Mutating a minibinder against an AraC family regulator

The target was a putative AraC family transcriptional regulator from Desulfovibrionaceae.

Target sequence: MHSSLIEYRHPPGLTGVELLCLSDPHFEFTSHIHDAYVFWFNGEGGERVSLRGASDILQPDSFGIVAPGEVHANHAITHFRTLESLYVDPETLQTFVQGCGGRLTGFRSRLQKDQHCRQALAFLHGVLMKTDDPFLAGEVFHEIFYLLLKRHGEAVLPEEKLRAPAKVRLAREFMHEHFAESFSLEILAEYCHCSPCHLIRLFRREMGLPPHAYLMELRLARARTLLNHGVGIGQAAQEVGLTDQSHLTRRFRTRFGLTPGQYRKQIS

Starting binder sequence: MEEELLAVVASFLSPSRPELNLDPEEMYEFVYELAELLKKGVSKEEIYRRVEERSGGNAKEALERAKEEFERAVEEVREEERRR

Backbone model:
Amino acid sequence: MHSSLIEYRHPPGLTGVELLCLSDPHFEFTSHIHDAYVFWFNGEGGERVSLRGASDILQPDSFGIVAPGEVHANHAITHFRTLESLYVDPETLQTFVQGCGGRLTGFRSRLQKDQHCRQALAFLHGVLMKTDDPFLAGEVFHEIFYLLLKRHGEAVLPEEKLRAPAKVRLAREFMHEHFAESFSLEILAEYCHCSPCHLIRLFRREMGLPPHAYLMELRLARARTLLNHGVGIGQAAQEVGLTDQSHLTRRFRTRFGLTPGQYRKQIS
Amino acid sequence: MEEELLAVVASFLSPSRPELNLDPEEMYEFVYELAELLKKGVSKEEIYRRVEERSGGNAKEALERAKEEFERAVEEVREEERRR
């Protein structure tokens, strides 16, 4: 059902990032501008885009890029289409690039054919529209947006640095101490004296899994211990920093092969 | 290369999403897991086995349709890495 025509969202833990999801048989975007970089695609249906004196159809294997102040227009060409957009403030983009050790010239406005990057953008958009977890939001943004920047941005990015085991140890120490709390990737990165972008890459290289997955492992291991000591499922979820019993049950089942309730019956 | 493989895996799994029935958090972790295995040189057949297992065997048709493009994309990422 298309009961909500337009939805905007500011994902948690990210400053200067906005999402749009539009389901619309009737909305038209006549000539306009934004004060942010815009990246968008059509999840369903299609549209014609007017940009830089040209007019073309945004293909399913493509996504759009518009720089701040660039005049453009979007017109549906099917009876129904969705439009999924990511807005990134220029200051946020600058901070991101500097955190990756690079220099920014921006993104050139265009329709870009790149099926895999378009699917990565769709994945990022979907996560950011739904998650209430500032750590996950930050991690997915820094992973996927880095790909956009690397492949399609006008930026000079340095080659990857080798290793910094001490920073990864600091990250692990912080996570062991604070796993039950809600905190952002930025907070962890500040503790480790590095940018979020750098921290994720160091952590992946050293540990073999992303920081969020490691954090979830800590939470689930603790939840299992609490269940062994007779703590209720809902209380265990709360004590390990998961949103509710349903969240714990899904993740516990995936990790341990059975639900918390089933587990308790086996060990009682 | 890691980011490229994440995108390739996300694209590969898109048709199987209903059968996987994963929330965004779980889906991100699964995508990441498969991309890391590919980075380490694990075979595409092992990737397919893991997806089939995670979907309870219900994603066979979606996987089959997606394999050709996935294999092409993985090779393209690996060729790019060799040129560096």

All structures and outcomes described here were computed, and none has been tested in the laboratory.

The first mutant combined E2Y in the binder's first helix with E69K in its fourth, and the predicted stability of the complex was essentially unchanged. Tyr2 rested against target Arg204, as Glu2 had. Lys69 gave up the glutamate's marginal contact with target His116, and binder Leu6 lost touch with target Glu143. The mutations may have been individually neutral or may have offset each other. The starting sequence remained the working design.

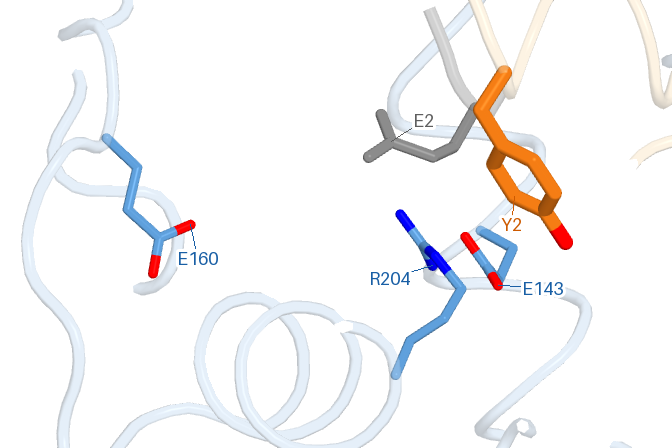
E2Y is shown with the old side chain in gray, the new one in orange, and target Glu143, Glu160 and Arg204 in blue. The close-ups each come from a single predicted structure, whose polar contacts are dashed; only those that persist from model to model count as bonds in the text.

E2I, made alone, was predicted to stabilize the complex. Ile2 still lay against target Arg204, while binder Leu6 gained a contact with target Ile144. Isoleucine may suit the hydrocarbon portion of the arginine, and since Glu2 had formed no salt bridge there, its charge was probably expendable. E2I entered the working design.

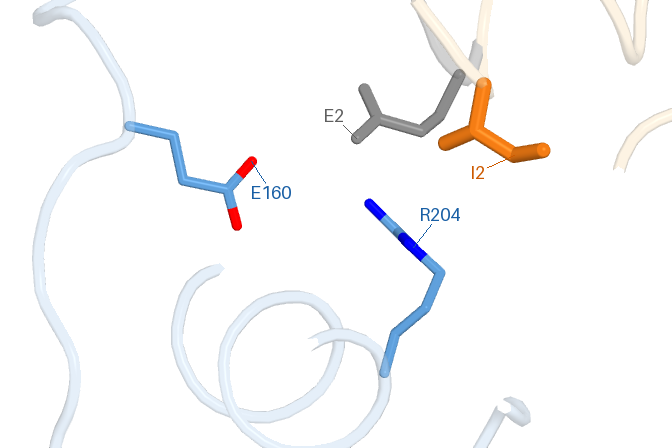
E2I is shown with target Glu160 and Arg204.

In the second helix, E26A was predicted to destabilize the complex. Glu26 had grazed target Arg250, Arg251 and Thr254, whereas alanine only just reached Arg251. A new contact between binder Glu36 and target Arg204 did not compensate. Opposite charges attract without close packing, so an acid near these arginines probably contributed more than its light contacts suggested. Glu26 was retained.

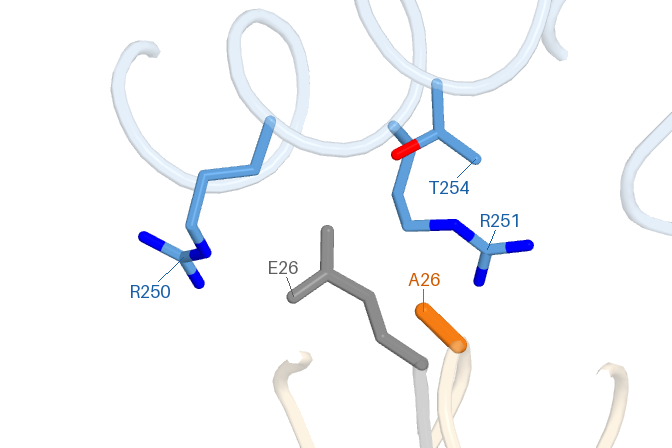
E26A is shown with target Arg250, Arg251 and Thr254.

The mutation A7S, in the first helix, lowered the predicted stability of the complex. Serine kept alanine's contact with target His116 and added target Leu147, but the hydrogen bond from binder Glu69 to that histidine disappeared. Serine favors helices less than alanine does, and its hydroxyl may have been poorly accommodated beside a leucine. The mutant was set aside.

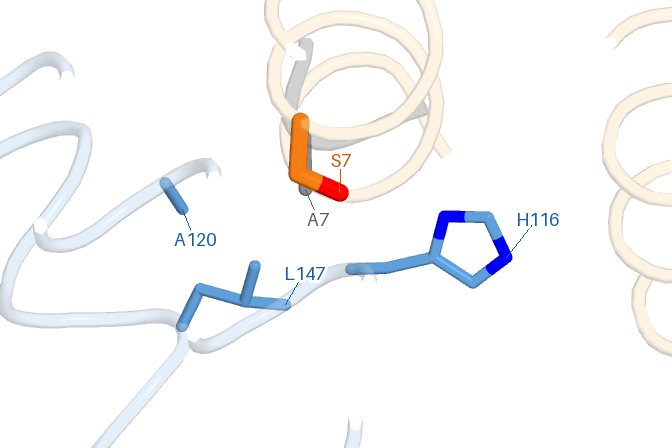
A7S is shown with target His116, Ala120 and Leu147.

Together, L6K in the first helix and V31Y in the second were predicted to destabilize the complex severely. Leu6 had sat against target Glu143 and Ile144, but lysine merely brushed Glu143. Tyr31 kept valine's contact with target Phe123 and extended to Ile144. The binder shifted, and its Ile2 left target Arg204 while its Glu3 lost a salt bridge to target Arg201. Either added charge or added bulk beside this hydrophobic surface could have been responsible, and neither mutation was kept.

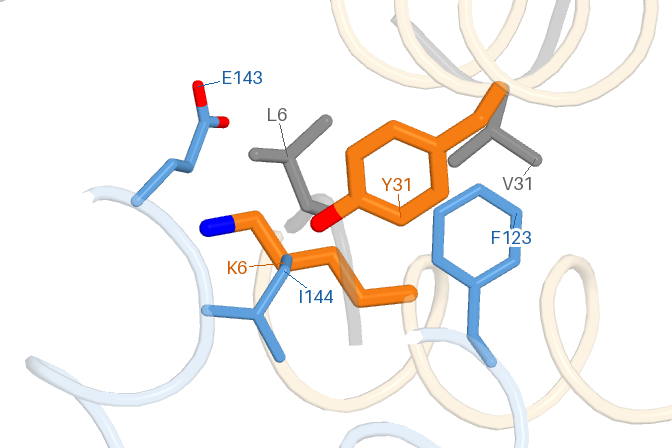
L6K and V31Y are shown with target Phe123, Glu143 and Ile144.

With A7L in the first helix, the complex was predicted to be less stable. Leucine reached beyond target His116 to Ala120, Leu147 and Arg151, and binder Ser11 and Ser14 gained contacts too. However, binder Leu6 came away from target Glu143 and Ile144, and binder Ala10 from target Phe123. The larger side chain may have propped the helix away from these partners. Ala7 stayed, apparently suiting the site by being both small and nonpolar.

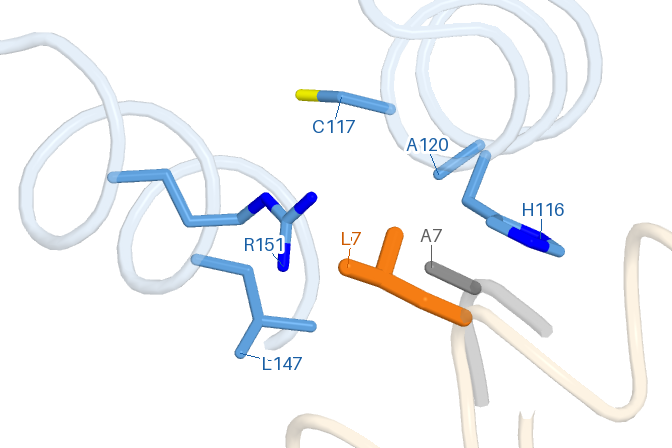
A7L is shown with target His116, Ala120, Leu147 and Arg151.

At the neighboring position, V8Y brought a large predicted destabilization. Val8 had lightly touched target His116, whereas tyrosine found no lasting partner. The binder moved, losing the contacts of its Glu4 with target Leu147 and the hydrogen bond of its Glu25 with target His212, while its fourth helix met target Gly46, Pro60 and Thr78. The local contacts did not explain so extensive a rearrangement. Val8 was retained.

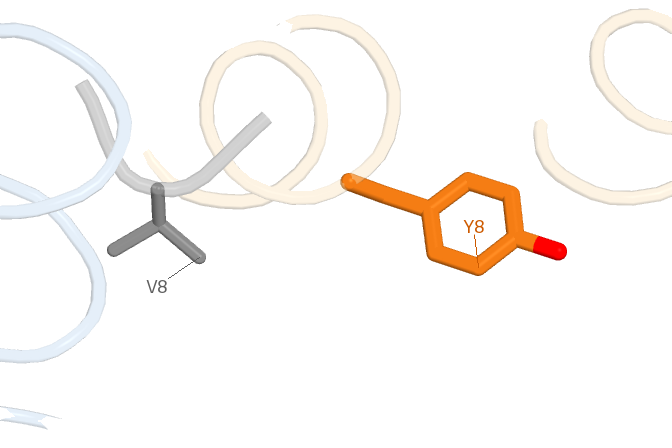
V8Y is shown with the old binder superimposed on the new pose and no target residue near enough to draw.

The next mutant paired Y28S in the second helix with R54Y in the third, and was predicted to destabilize the complex greatly. Tyr28 had nestled among target Phe123, Leu136, Glu139 and Val140 and hydrogen bonded to Glu139. Serine lost that bond and only skimmed the hydrophobic residues. Tyr54 lacked the arginine's faint contact with target Thr254, and the binder changed position. Removal of the Tyr28 ring was the likelier cause, although it was not tested alone. Both mutations were discarded.

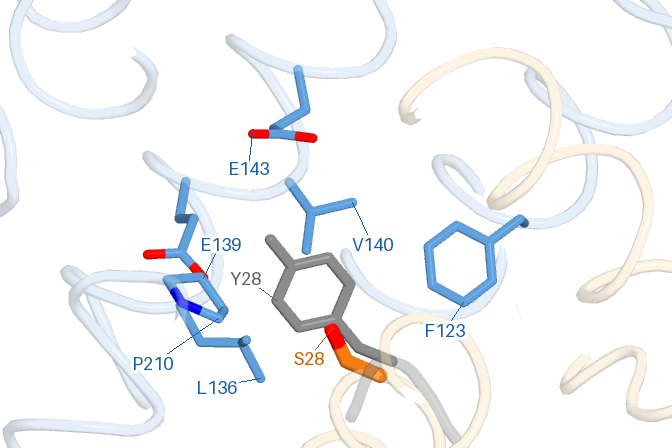
Y28S is shown with target Phe123, Leu136, Glu139 and Val140.

Combining E3L in the first helix with Y32W in the second sharply reduced the predicted stability of the complex. Glu3, despite lying near the like charge of target Glu143, had formed salt bridges with Arg201 and Arg204 and contacted Tyr146 and Leu147. In a shifted binder, Leu3 instead met target His116, Leu147 and Arg151. Trp32 stayed against target Arg204 and Pro210 and added Glu143, but lacked the tyrosine's hydrogen bond to Arg204. Binder Ile2 also left that arginine, suggesting that the interactions around it had helped hold the binder in register. The working design was unchanged.

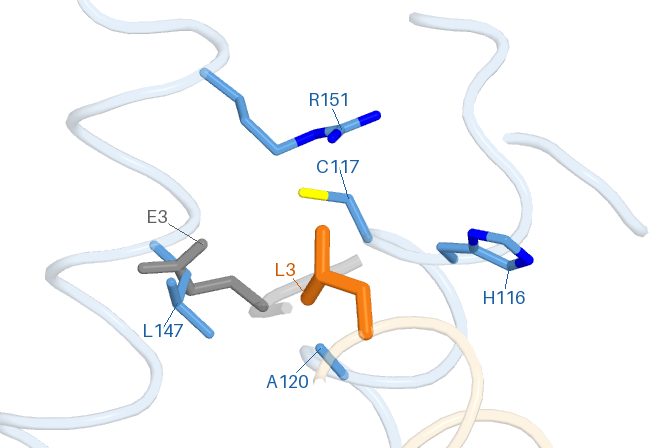
E3L is shown with target His116, Leu147 and Arg151, with the old binder superimposed on the new pose.

A10L, in the first helix, was predicted to stabilize the complex. Alanine had contacted target Phe123, and leucine spanned both Phe123 and Ala120, plausibly burying more hydrophobic surface. Binder Ser11 settled against target His116, and the backbone of binder Asn21 hydrogen bonded to target Arg250. These gains apparently outweighed contacts lost by binder Leu6, Pro24 and Val31. A10L joined E2I in the working design.

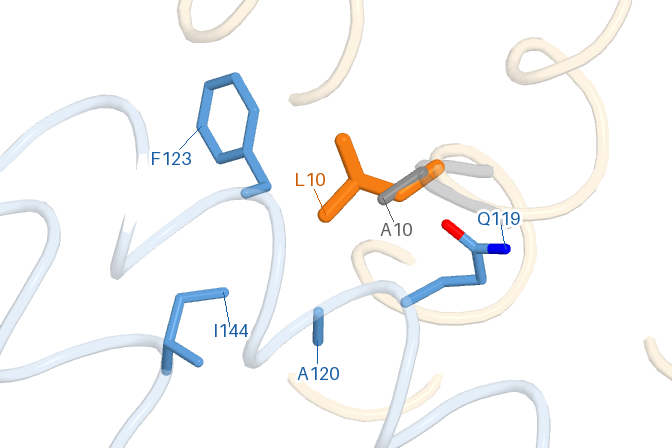
A10L is shown with target Gln119, Ala120, Phe123 and Ile144.

For E69Y, in the fourth helix, the prediction was a less stable complex. Tyrosine hydrogen bonded to target His116, as the glutamate had, and also leaned against Gln115 and His116. Binder Ser14 gained a hydrogen bond to target Gln119. These added contacts did not account for the outcome, and Glu69 was kept.

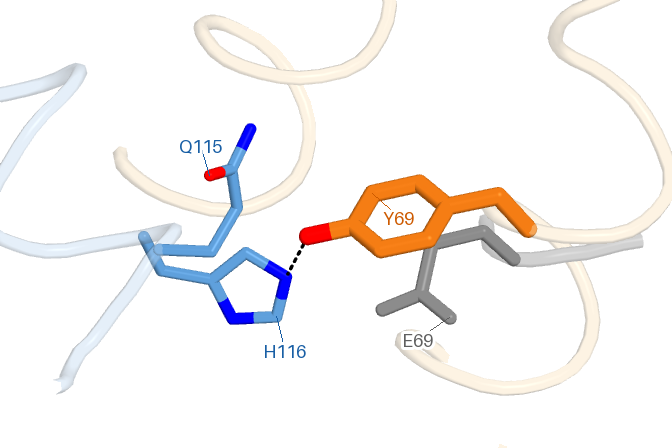
E69Y is shown with target Gln115 and His116.

A mutant carrying S11T in the first helix and R54Q in the third was predicted to stabilize the complex. Thr11 lost serine's hydrogen bond to target His116 but remained against His116 and Gln119 and also reached Gln115. Gln54 made no persistent contact, where arginine had grazed target Thr254. Binder Ser14 hydrogen bonded to target Gln119, and binder Pro24 regained target Val127. Threonine's extra methyl group may have improved the fit, or removing a positive charge may have eased repulsion from target Arg250 and Arg251. The effects could not be separated, and both mutations were carried forward.

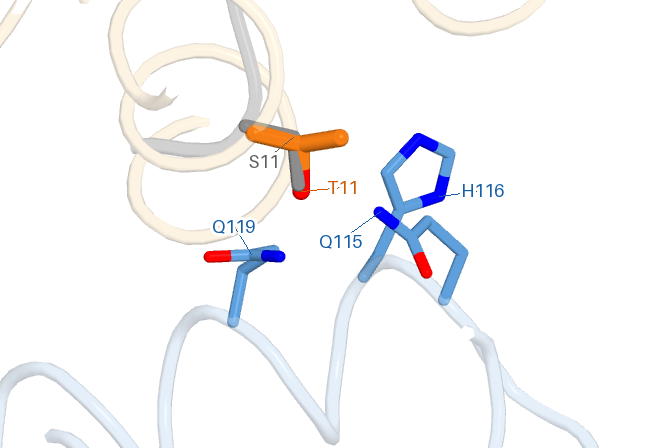
S11T is shown with target Gln115, His116 and Gln119.

At the start of the second helix, P24F was predicted to destabilize the complex markedly. Proline had fitted against target Val127 and Lys130, whereas phenylalanine contacted Val127 and Phe123. The hydrogen bond from binder Ser14 to target Gln119 was also lost. Proline is compact and often favorable in a helix's first turn, and a bulky aromatic ring probably could not play the same role. Pro24 was retained.

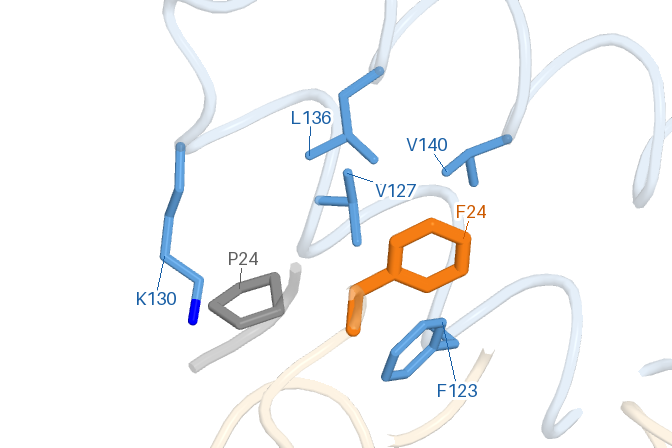
P24F is shown with target Phe123, Val127 and Lys130.

A73S, in the fourth helix, left the predicted stability about the same. Serine turned alanine's slight contact with target His116 into a hydrogen bond, while the backbone of binder Asn21 lost its bond to target Arg250. The gain and loss may have balanced, and the mutation was not adopted.

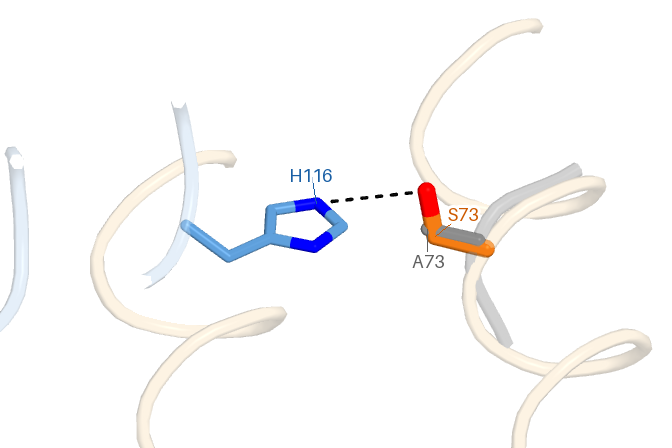
A73S is shown with target His116.

The best design carried E2I, A10L, S11T and R54Q. Its interface was modelled with confidence, and its complex was predicted to be far more stable than the starting one.

Final binder sequence: MIEELLAVVLTFLSPSRPELNLDPEEMYEFVYELAELLKKGVSKEEIYRRVEEQSGGNAKEALERAKEEFERAVEEVREEERRR

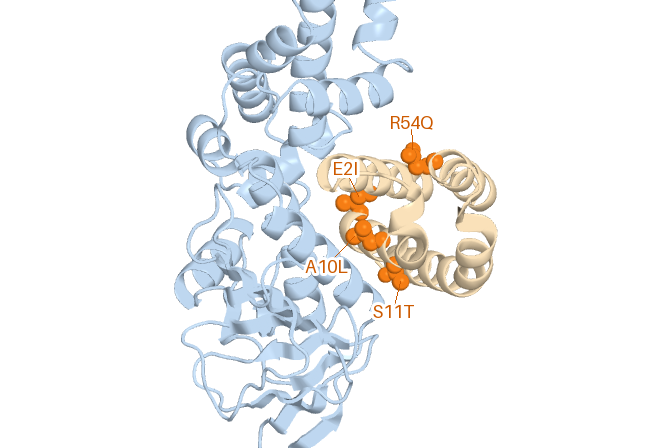
The final complex is shown with the target in pale blue, the binder in pale orange and the mutated side chains as orange spheres.

Against this target, the predictions favored a hydrophobic center flanked by polar anchors. At the center, binder Leu10, Met27 and Tyr28 covered target Phe123, with the tyrosine also hydrogen bonding to target Glu139 and compact binder Pro24 lying against target Val127. On one flank, the binder's aliphatic Ile2, acidic Glu3 and aromatic Tyr32 gathered around target Arg204. On another, its acidic Asp23, Glu25, Glu26 and Glu29 paired with target Arg250 and Arg251, although only Glu26 was varied. Beside target His116, the favored binder residues were modest in size: Ala7, Val8 and Thr11, the last tested only alongside Gln54.

The predictions argued against serine or leucine at binder position 7, aromatic replacements at 8, 24 and 69, and removal of the acid at 26. The paired mutants also suggested caution with charge at 6, bulk at 31 or 32, loss of the acid at 3 and loss of the ring at 28. A larger side chain was favored at position 10, where leucine could cover more of the target's hydrophobic surface.